Minibinder design against holo-[acyl-carrier-protein] synthase

The binder covers an exposed stretch of the target's beta sheet and the flank of a neighbouring helix, where hydrophobic side chains lie among charged ones. The starting design, 64 residues long, pairs a strand with the sheet's edge and lays two helices over its face. All structures and binding effects here are predictions from modelled interfaces, not measurements.

Target: MRRLLSGQHAEAFMKRILTHAEQEIAEHRGKRMVEFVSGRFAAKEAVSKAFGCGIGSMMSFTDIEVLPDAKGRPVATLSDEAWERLQLPYGKQYDIHLSITHQTELAAAFAIVEQMGKTLPESEQ

Starting binder: MAFELDDDERRVVRALMRAVEETPPEARPVVRRLARRAFRDWRRNRRHSRNVTVYLALVPIPDL

Structure prediction before any mutation:
Amino acid sequence: MRRLLSGQHAEAFMKRILTHAEQEIAEHRGKRMVEFVSGRFAAKEAVSKAFGCGIGSMMSFTDIEVLPDAKGRPVATLSDEAWERLQLPYGKQYDIHLSITHQTELAAAFAIVEQMGKTLPESEQ
Amino acid sequence: MAFELDDDERRVVRALMRAVEETPPEARPVVRRLARRAFRDWRRNRRHSRNVTVYLALVPIPDL
Repeated sequence: MRRLLSGQHAEAFMKRILTHAEQEIAEHRGKRMVEFVSGRFAAKEAVSKAFGCGIGSMMSFTDIEVLPDAKGRPVATLSDEAWERLQLPYGKQYDIHLSITHQTELAAAFAIVEQMGKTLPESEQ
Repeated sequence: MAFELDDDERRVVRALMRAVEETPPEARPVVRRLARRAFRDWRRNRRHSRNVTVYLALVPIPDL
């Protein structure tokens, strides 16, 4: 009884961190699923902090989706609802650069958020 | 090479190095390597450098 309830709460907790698409990837990781989830946790913490809010009412874990691109690099995107809550001056015109690594006992992520300005850099010599 | 580092590139380097320095010593080599990769990838893919924010997250991997 207790183990089954704990297992259900652990799965529910993991489902609160991962989007559906991320869960599909996690299911194919076998023994490395904990490492995968930890990496996504670190990535989403870094992204939310780089936007200045942290994980909370403005941006939840499932508002941030990190999927591999064609080259296998992690790409972070925000939900439309998160963009709307943030009400940033330039709307959705922000780039998210994400780097993730794992060790045996540690996941680490850097998030670099860049504002894509409409004012072009001066191209003068 | 000094003429090619703009203010935002210097700001990003400072933020990355600060994160490395604040990292526990046992994880610092891994985080330094990650910081170098993060900077290289950002510099290569950046489009505009008006405002750039950098953050590092470290998360223990659960044993279970």

Each variant makes one or more swaps in the incumbent, the best binder so far, and is compared with it.

Variant 1. V12N+L58I changes the binder's Val12, which grazes target Ile112 from the first helix, and strand residue Leu58, which rests on target Leu106 and Ala108. With this pair included, the binder is predicted to fall far below the incumbent. The model cannot place it reliably, so no new contacts can be read. A polar asparagine may disturb helix packing, or the branched isoleucine may fit poorly.

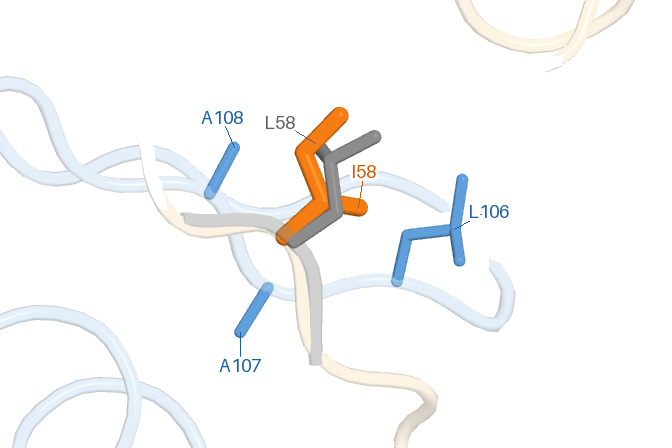
L58I beside target Leu106, Ala107 and Ala108, with the old side chain gray, the new one orange and the target blue. Only one of the repeated predictions is pictured each time, with dashes for its possible hydrogen bonds; a bond that most other predictions lack is treated as absent in the text.

Variant 2. R37K+R47Y replaces two binder arginines. Arg37, in the second helix, hydrogen-bonds to the backbone of target Ile100, and loop residue Arg47 forms a salt bridge with target Asp95. The predicted verdict is neutral. Both bonds vanish, but Tyr47 lies against target Asp95, Glu114 and Met116, and binder Ser49 gains a hydrogen bond to target Gln115, which may compensate.

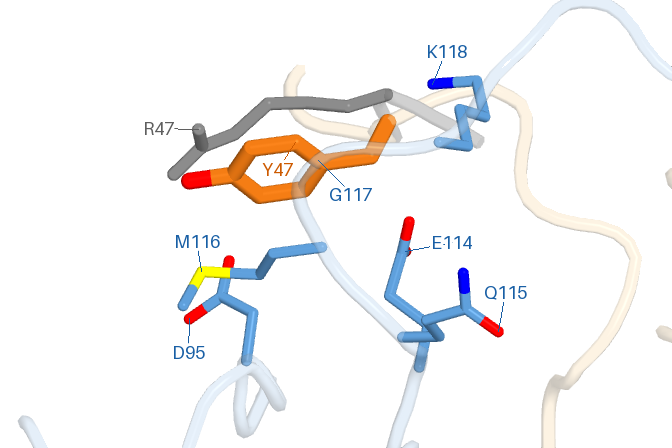
R47Y with target Asp95, Glu114, Gln115 and Met116.

Variant 3. A57D puts a charge on the binder's strand, where Ala57 sits against Ala42, Glu45 and Ala46 of the target helix. After this swap, the binder is expected to bind about as before. The aspartate forms a salt bridge with target Lys49 but also approaches Glu45, so attraction and repulsion may cancel.

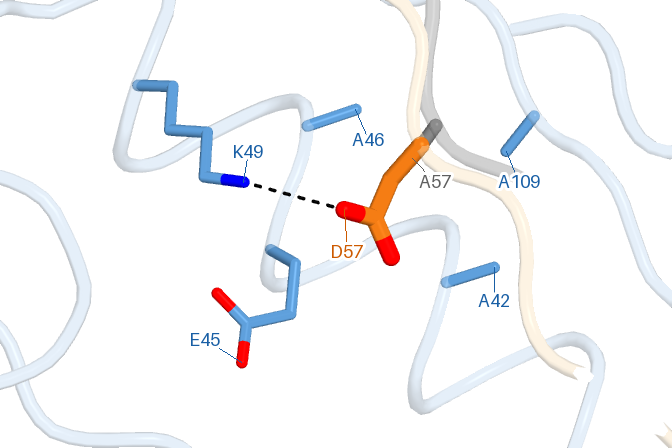
A57D among target Ala42, Glu45, Ala46 and Lys49.

Variant 4. Here L58P+L64F is examined. Binder Leu58 leans on target Leu106 and Ala108, while the terminal Leu64 has no lasting contact. Predicted binding is essentially unaffected. Pro58 only skims the sheet and Phe64 finds no stable partner, suggesting that full leucine packing at position 58 is dispensable.

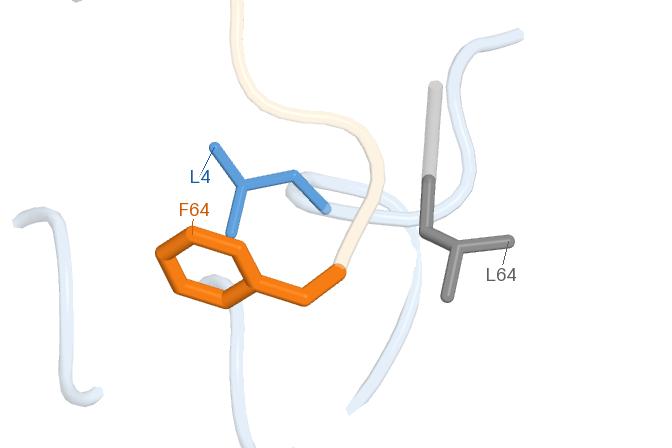
L64F near target Leu4, with the old binder overlaid on the new pose.

Variant 5. R46K alters a binder loop arginine that just reaches target His97 and Glu114. If we introduce it, the model predicts steady binding. Lysine keeps the charge and the same faint contacts, which probably explains the indifference.

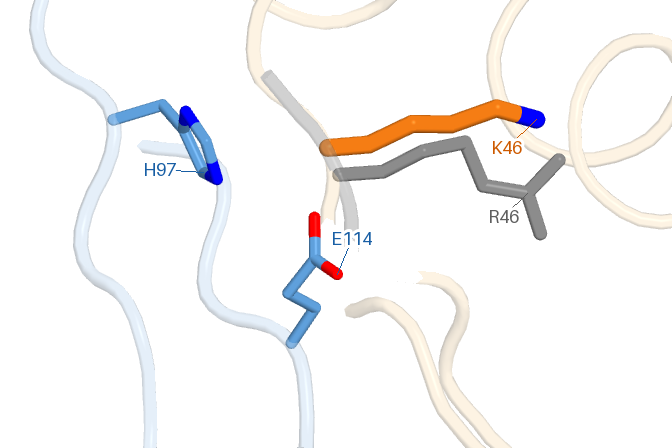
R46K near target His97 and Glu114.

Variant 6. A35W+Y55D changes binder Ala35, which faces target Phe110 from the second helix, and strand residue Tyr55, which lies on target Lys49 and Ala50. The pair is expected to weaken the complex greatly. Trp35 still meets Phe110, and Asp55 keeps its neighbours while adding a hydrogen bond to the Ala50 backbone, so the contacts do not explain the drop. Crowding by tryptophan is plausible, as is aspartate's poor suitability for strands.

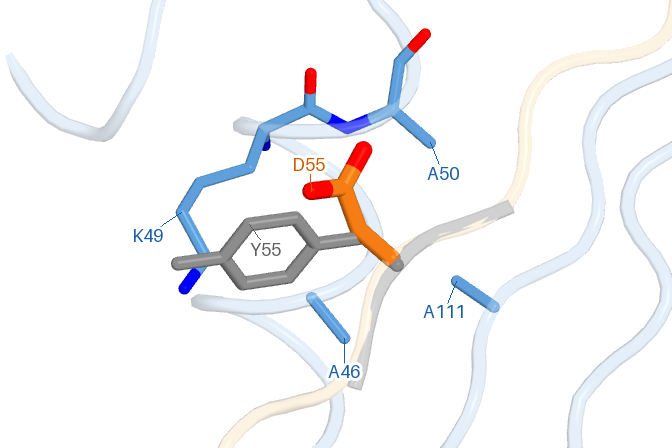
Y55D with target Ala46, Lys49, Ala50 and Ala111.

Variant 7. A19M lengthens a residue of the binder's first helix that touches target Phe110. With methionine there, the binder is predicted to track the incumbent closely. Met19 meets the same ring and nothing new, so the flexible chain seems to fit without adding useful surface.

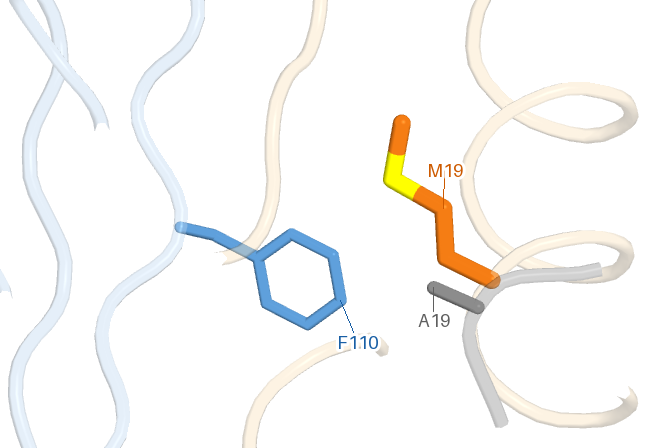
A19M beside target Phe110.

Variant 8. V30F enlarges binder Val30, in the second helix, whose contact is target Gln103. The computed verdict is a gain. The ring keeps Gln103 and reaches target Thr101, His102, Leu106 and Ala108, probably covering surface around the strand turn that valine is too short to bury. Binder Leu64 also settles against target Val34. Phe30 is carried forward.

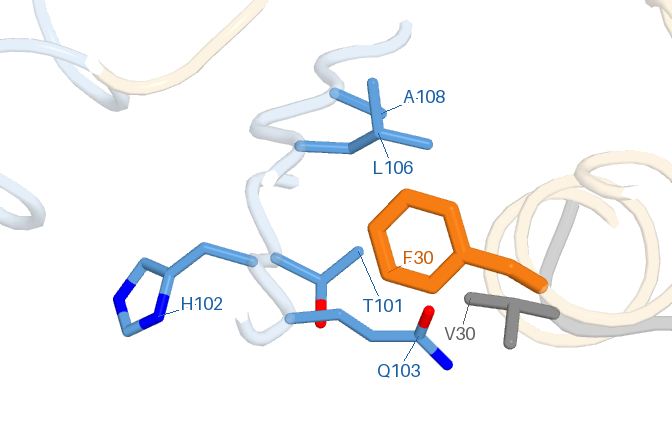
V30F among target Thr101, His102, Gln103, Leu106 and Ala108.

Variant 9. I61L reshapes the binder's Ile61, a loop residue just past the strand that nestles among target Val34, Glu35, Glu105, Leu106 and Ala107. After this swap, the binder is predicted to bind more loosely. Leucine keeps the backbone bond to Glu105 and picks up target Met1, but leaves Val34, Glu35 and Ala107. Binder Pro62 and Leu64 also lose Val34, suggesting that isoleucine's shape seats the whole tail.

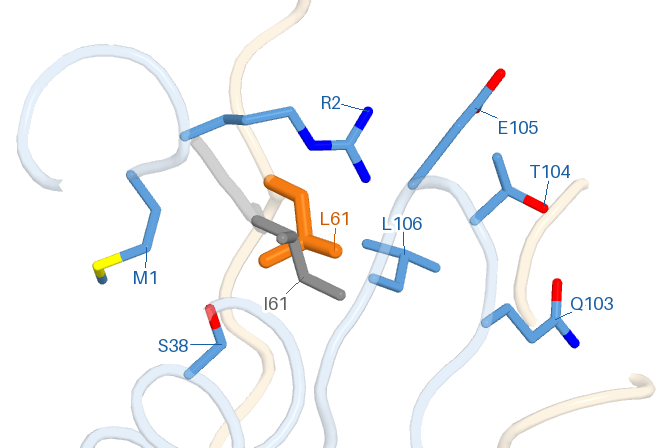
I61L with target Met1, Ser38, Glu105 and Leu106.

Variant 10. Here V12A is examined, trimming the binder valine that brushes target Ile112. Predicted binding is diminished. Alanine no longer holds that contact, binder Phe30 slips off target Leu106, and binder Asn51 loses a backbone bond to target Gln115. These distant effects suggest that Val12 supports the binder's own fold, which would also fit the result with V12N+L58I.

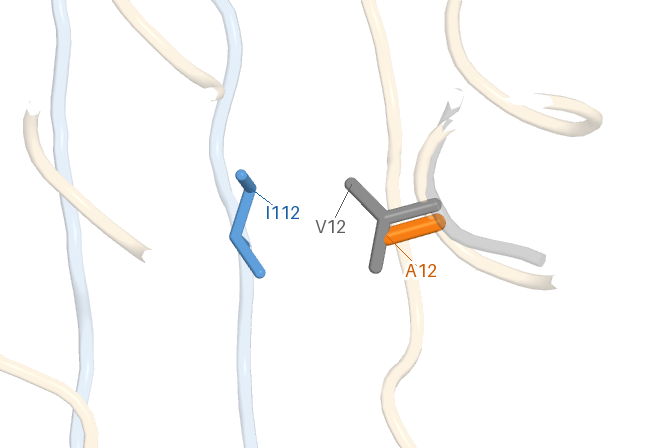
V12A near target Ile112.

Variant 11. L34V+A35I alters adjacent residues in the binder's second helix. Leu34 spans target Ser99 to Thr101 and Ala108 to Phe110, while Ala35 abuts Phe110. If we introduce both, the model predicts much looser binding. No dependable pose emerges. Valine may underfill the site, isoleucine may crowd it, and beta-branched residues generally suit helices poorly, but the swaps cannot be separated.

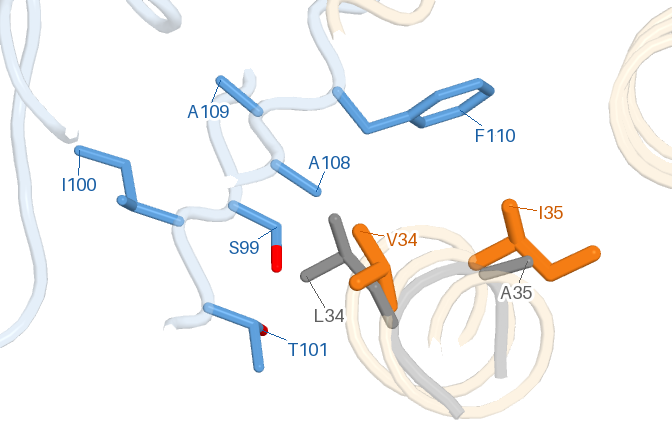
L34V+A35I with target Ser99, Ile100, Thr101, Ala108, Ala109 and Phe110.

Variant 12. R37M+D63Y replaces binder Arg37, hydrogen-bonded to the target's Ile100 backbone, and tail residue Asp63, which has no regular partner. The pair is expected to weaken the complex. Methionine cannot make that bond, Tyr63 only grazes target Leu4, and binder Ile61 and Pro62 lose target Glu35 and Val34, respectively. Since the Lys37 variant also lacks the bond yet holds level, lost charge or a displaced tail may matter more.

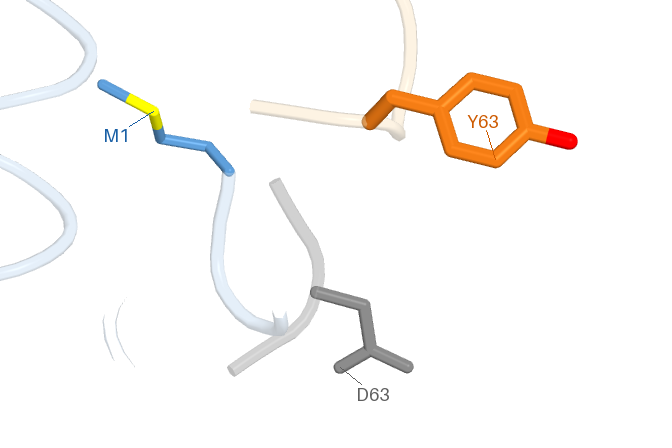
D63Y near target Met1, with the old binder overlaid on the new pose.

Variant 13. L56I+L64W changes the binder's strand residue Leu56, against target Phe110, and Leu64, now against target Leu5 and Val34. With both included, the binder is predicted to underperform the incumbent. Ile56 still touches Phe110, and Trp64 trades Leu5 for target Ala10. Either altered branching beside the ring or extra bulk at the tail could be responsible.

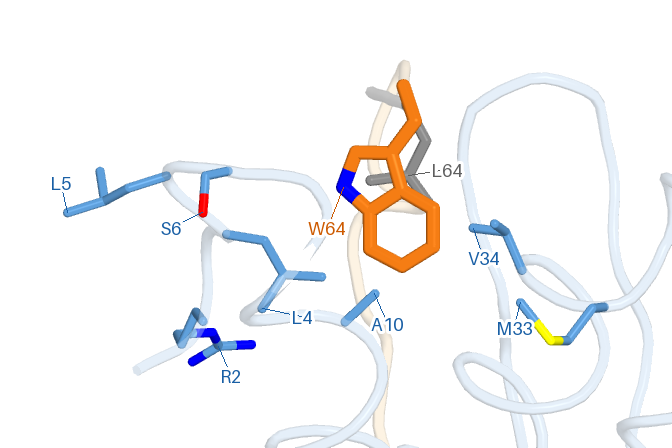
L64W with target Leu5, Ala10 and Val34.

Variant 14. H48D makes a binder loop residue acidic where the histidine lightly meets target Met116. The computed verdict is a gain. Asp48 has only glancing contacts with target Met116, Gly117 and Thr119, too little to explain the result, though aspartate may favor the loop's shape or temper its many arginines. Asp48 is carried forward.

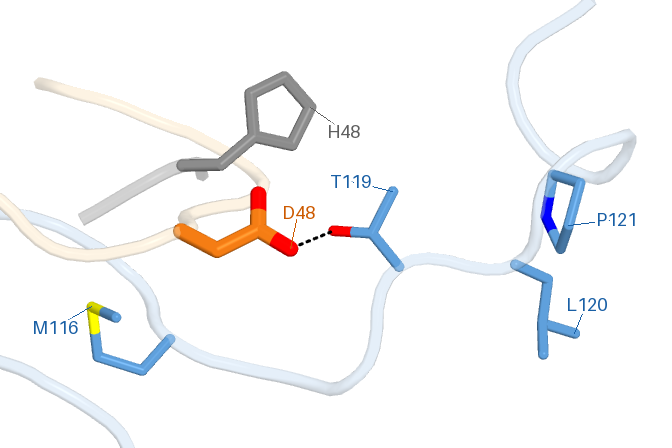
H48D near target Met116, Thr119, Leu120 and Pro121.

Variant 15. W42Y+Y55E replaces two binder aromatics. Trp42, in the second helix, covers target His97 and Ile112 and hydrogen-bonds to Glu114, while Tyr55 lies along target Ala46, Lys49 and Ala50. After these swaps, the binder is predicted to bind more tightly. Both new residues keep those neighbours, though Tyr42 lacks the hydrogen bond, and the backbone of binder Leu56 gains one to Lys49. Glutamate may complement that lysine while suiting a strand better than aspartate, but no salt bridge appears and neither swap is tested alone. Both are carried forward.

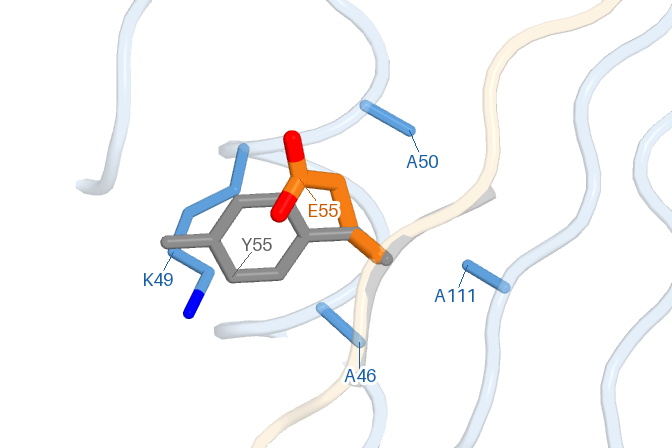
Y55E with target Ala46, Lys49, Ala50 and Ala111.

Variant 16. Here A57D is examined on the current incumbent, where binder Ala57 again rests against target Ala42, Glu45 and Ala46. Predicted binding is diminished. As before, the aspartate pairs with Lys49 and approaches Glu45, and binder Asp63 now sits near target Glu105. With Glu55 close by, another acid may tip a previously even balance toward repulsion, although the incumbent has changed elsewhere too.

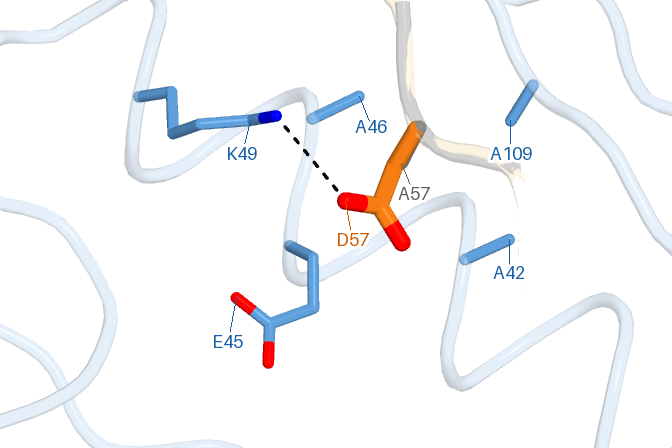
A57D among target Ala42, Glu45, Ala46 and Lys49.

The best design is variant 15, carrying V30F+W42Y+H48D+Y55E. It has a confidently modelled interface and is predicted to bind far better than the start.

Final binder: MAFELDDDERRVVRALMRAVEETPPEARPFVRRLARRAFRDYRRNRRDSRNVTVELALVPIPDL

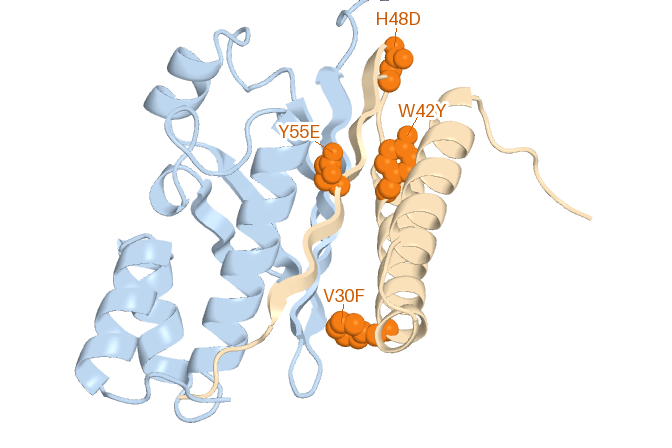
The final complex, with the target pale blue, the binder pale orange and side chains that differ from the start as orange spheres.

The predictions favor a binder that extends the target's sheet and buries its Phe110. Binder residues 53, 55, 57 and 59 pair their backbones with target Val113, Ala111, Ala109 and Ala107, while binder Leu16, Ala19, Val31, Leu34, Ala35, Ala38, Val54 and Leu56 surround the ring with aliphatic side chains. Around this core, the predictions favor phenylalanine at binder position 30 to cover the strand turn, isoleucine at 61 to seat the tail, valine at 12 and aspartate at 48. Tyr42 and Glu55 are supported as a pair, and a positive residue at 37 is the cautious choice. Binder positions 19, 46, 47 and 58 each tolerate at least one replacement.

The predictions argue against shrinking binder Val12, using leucine at 61, or placing aspartate at 57 alongside Glu55. They also caution against bulk at 35, valine at 34, aspartate at 55 and large aromatics in the tail, though that evidence comes only from paired swaps.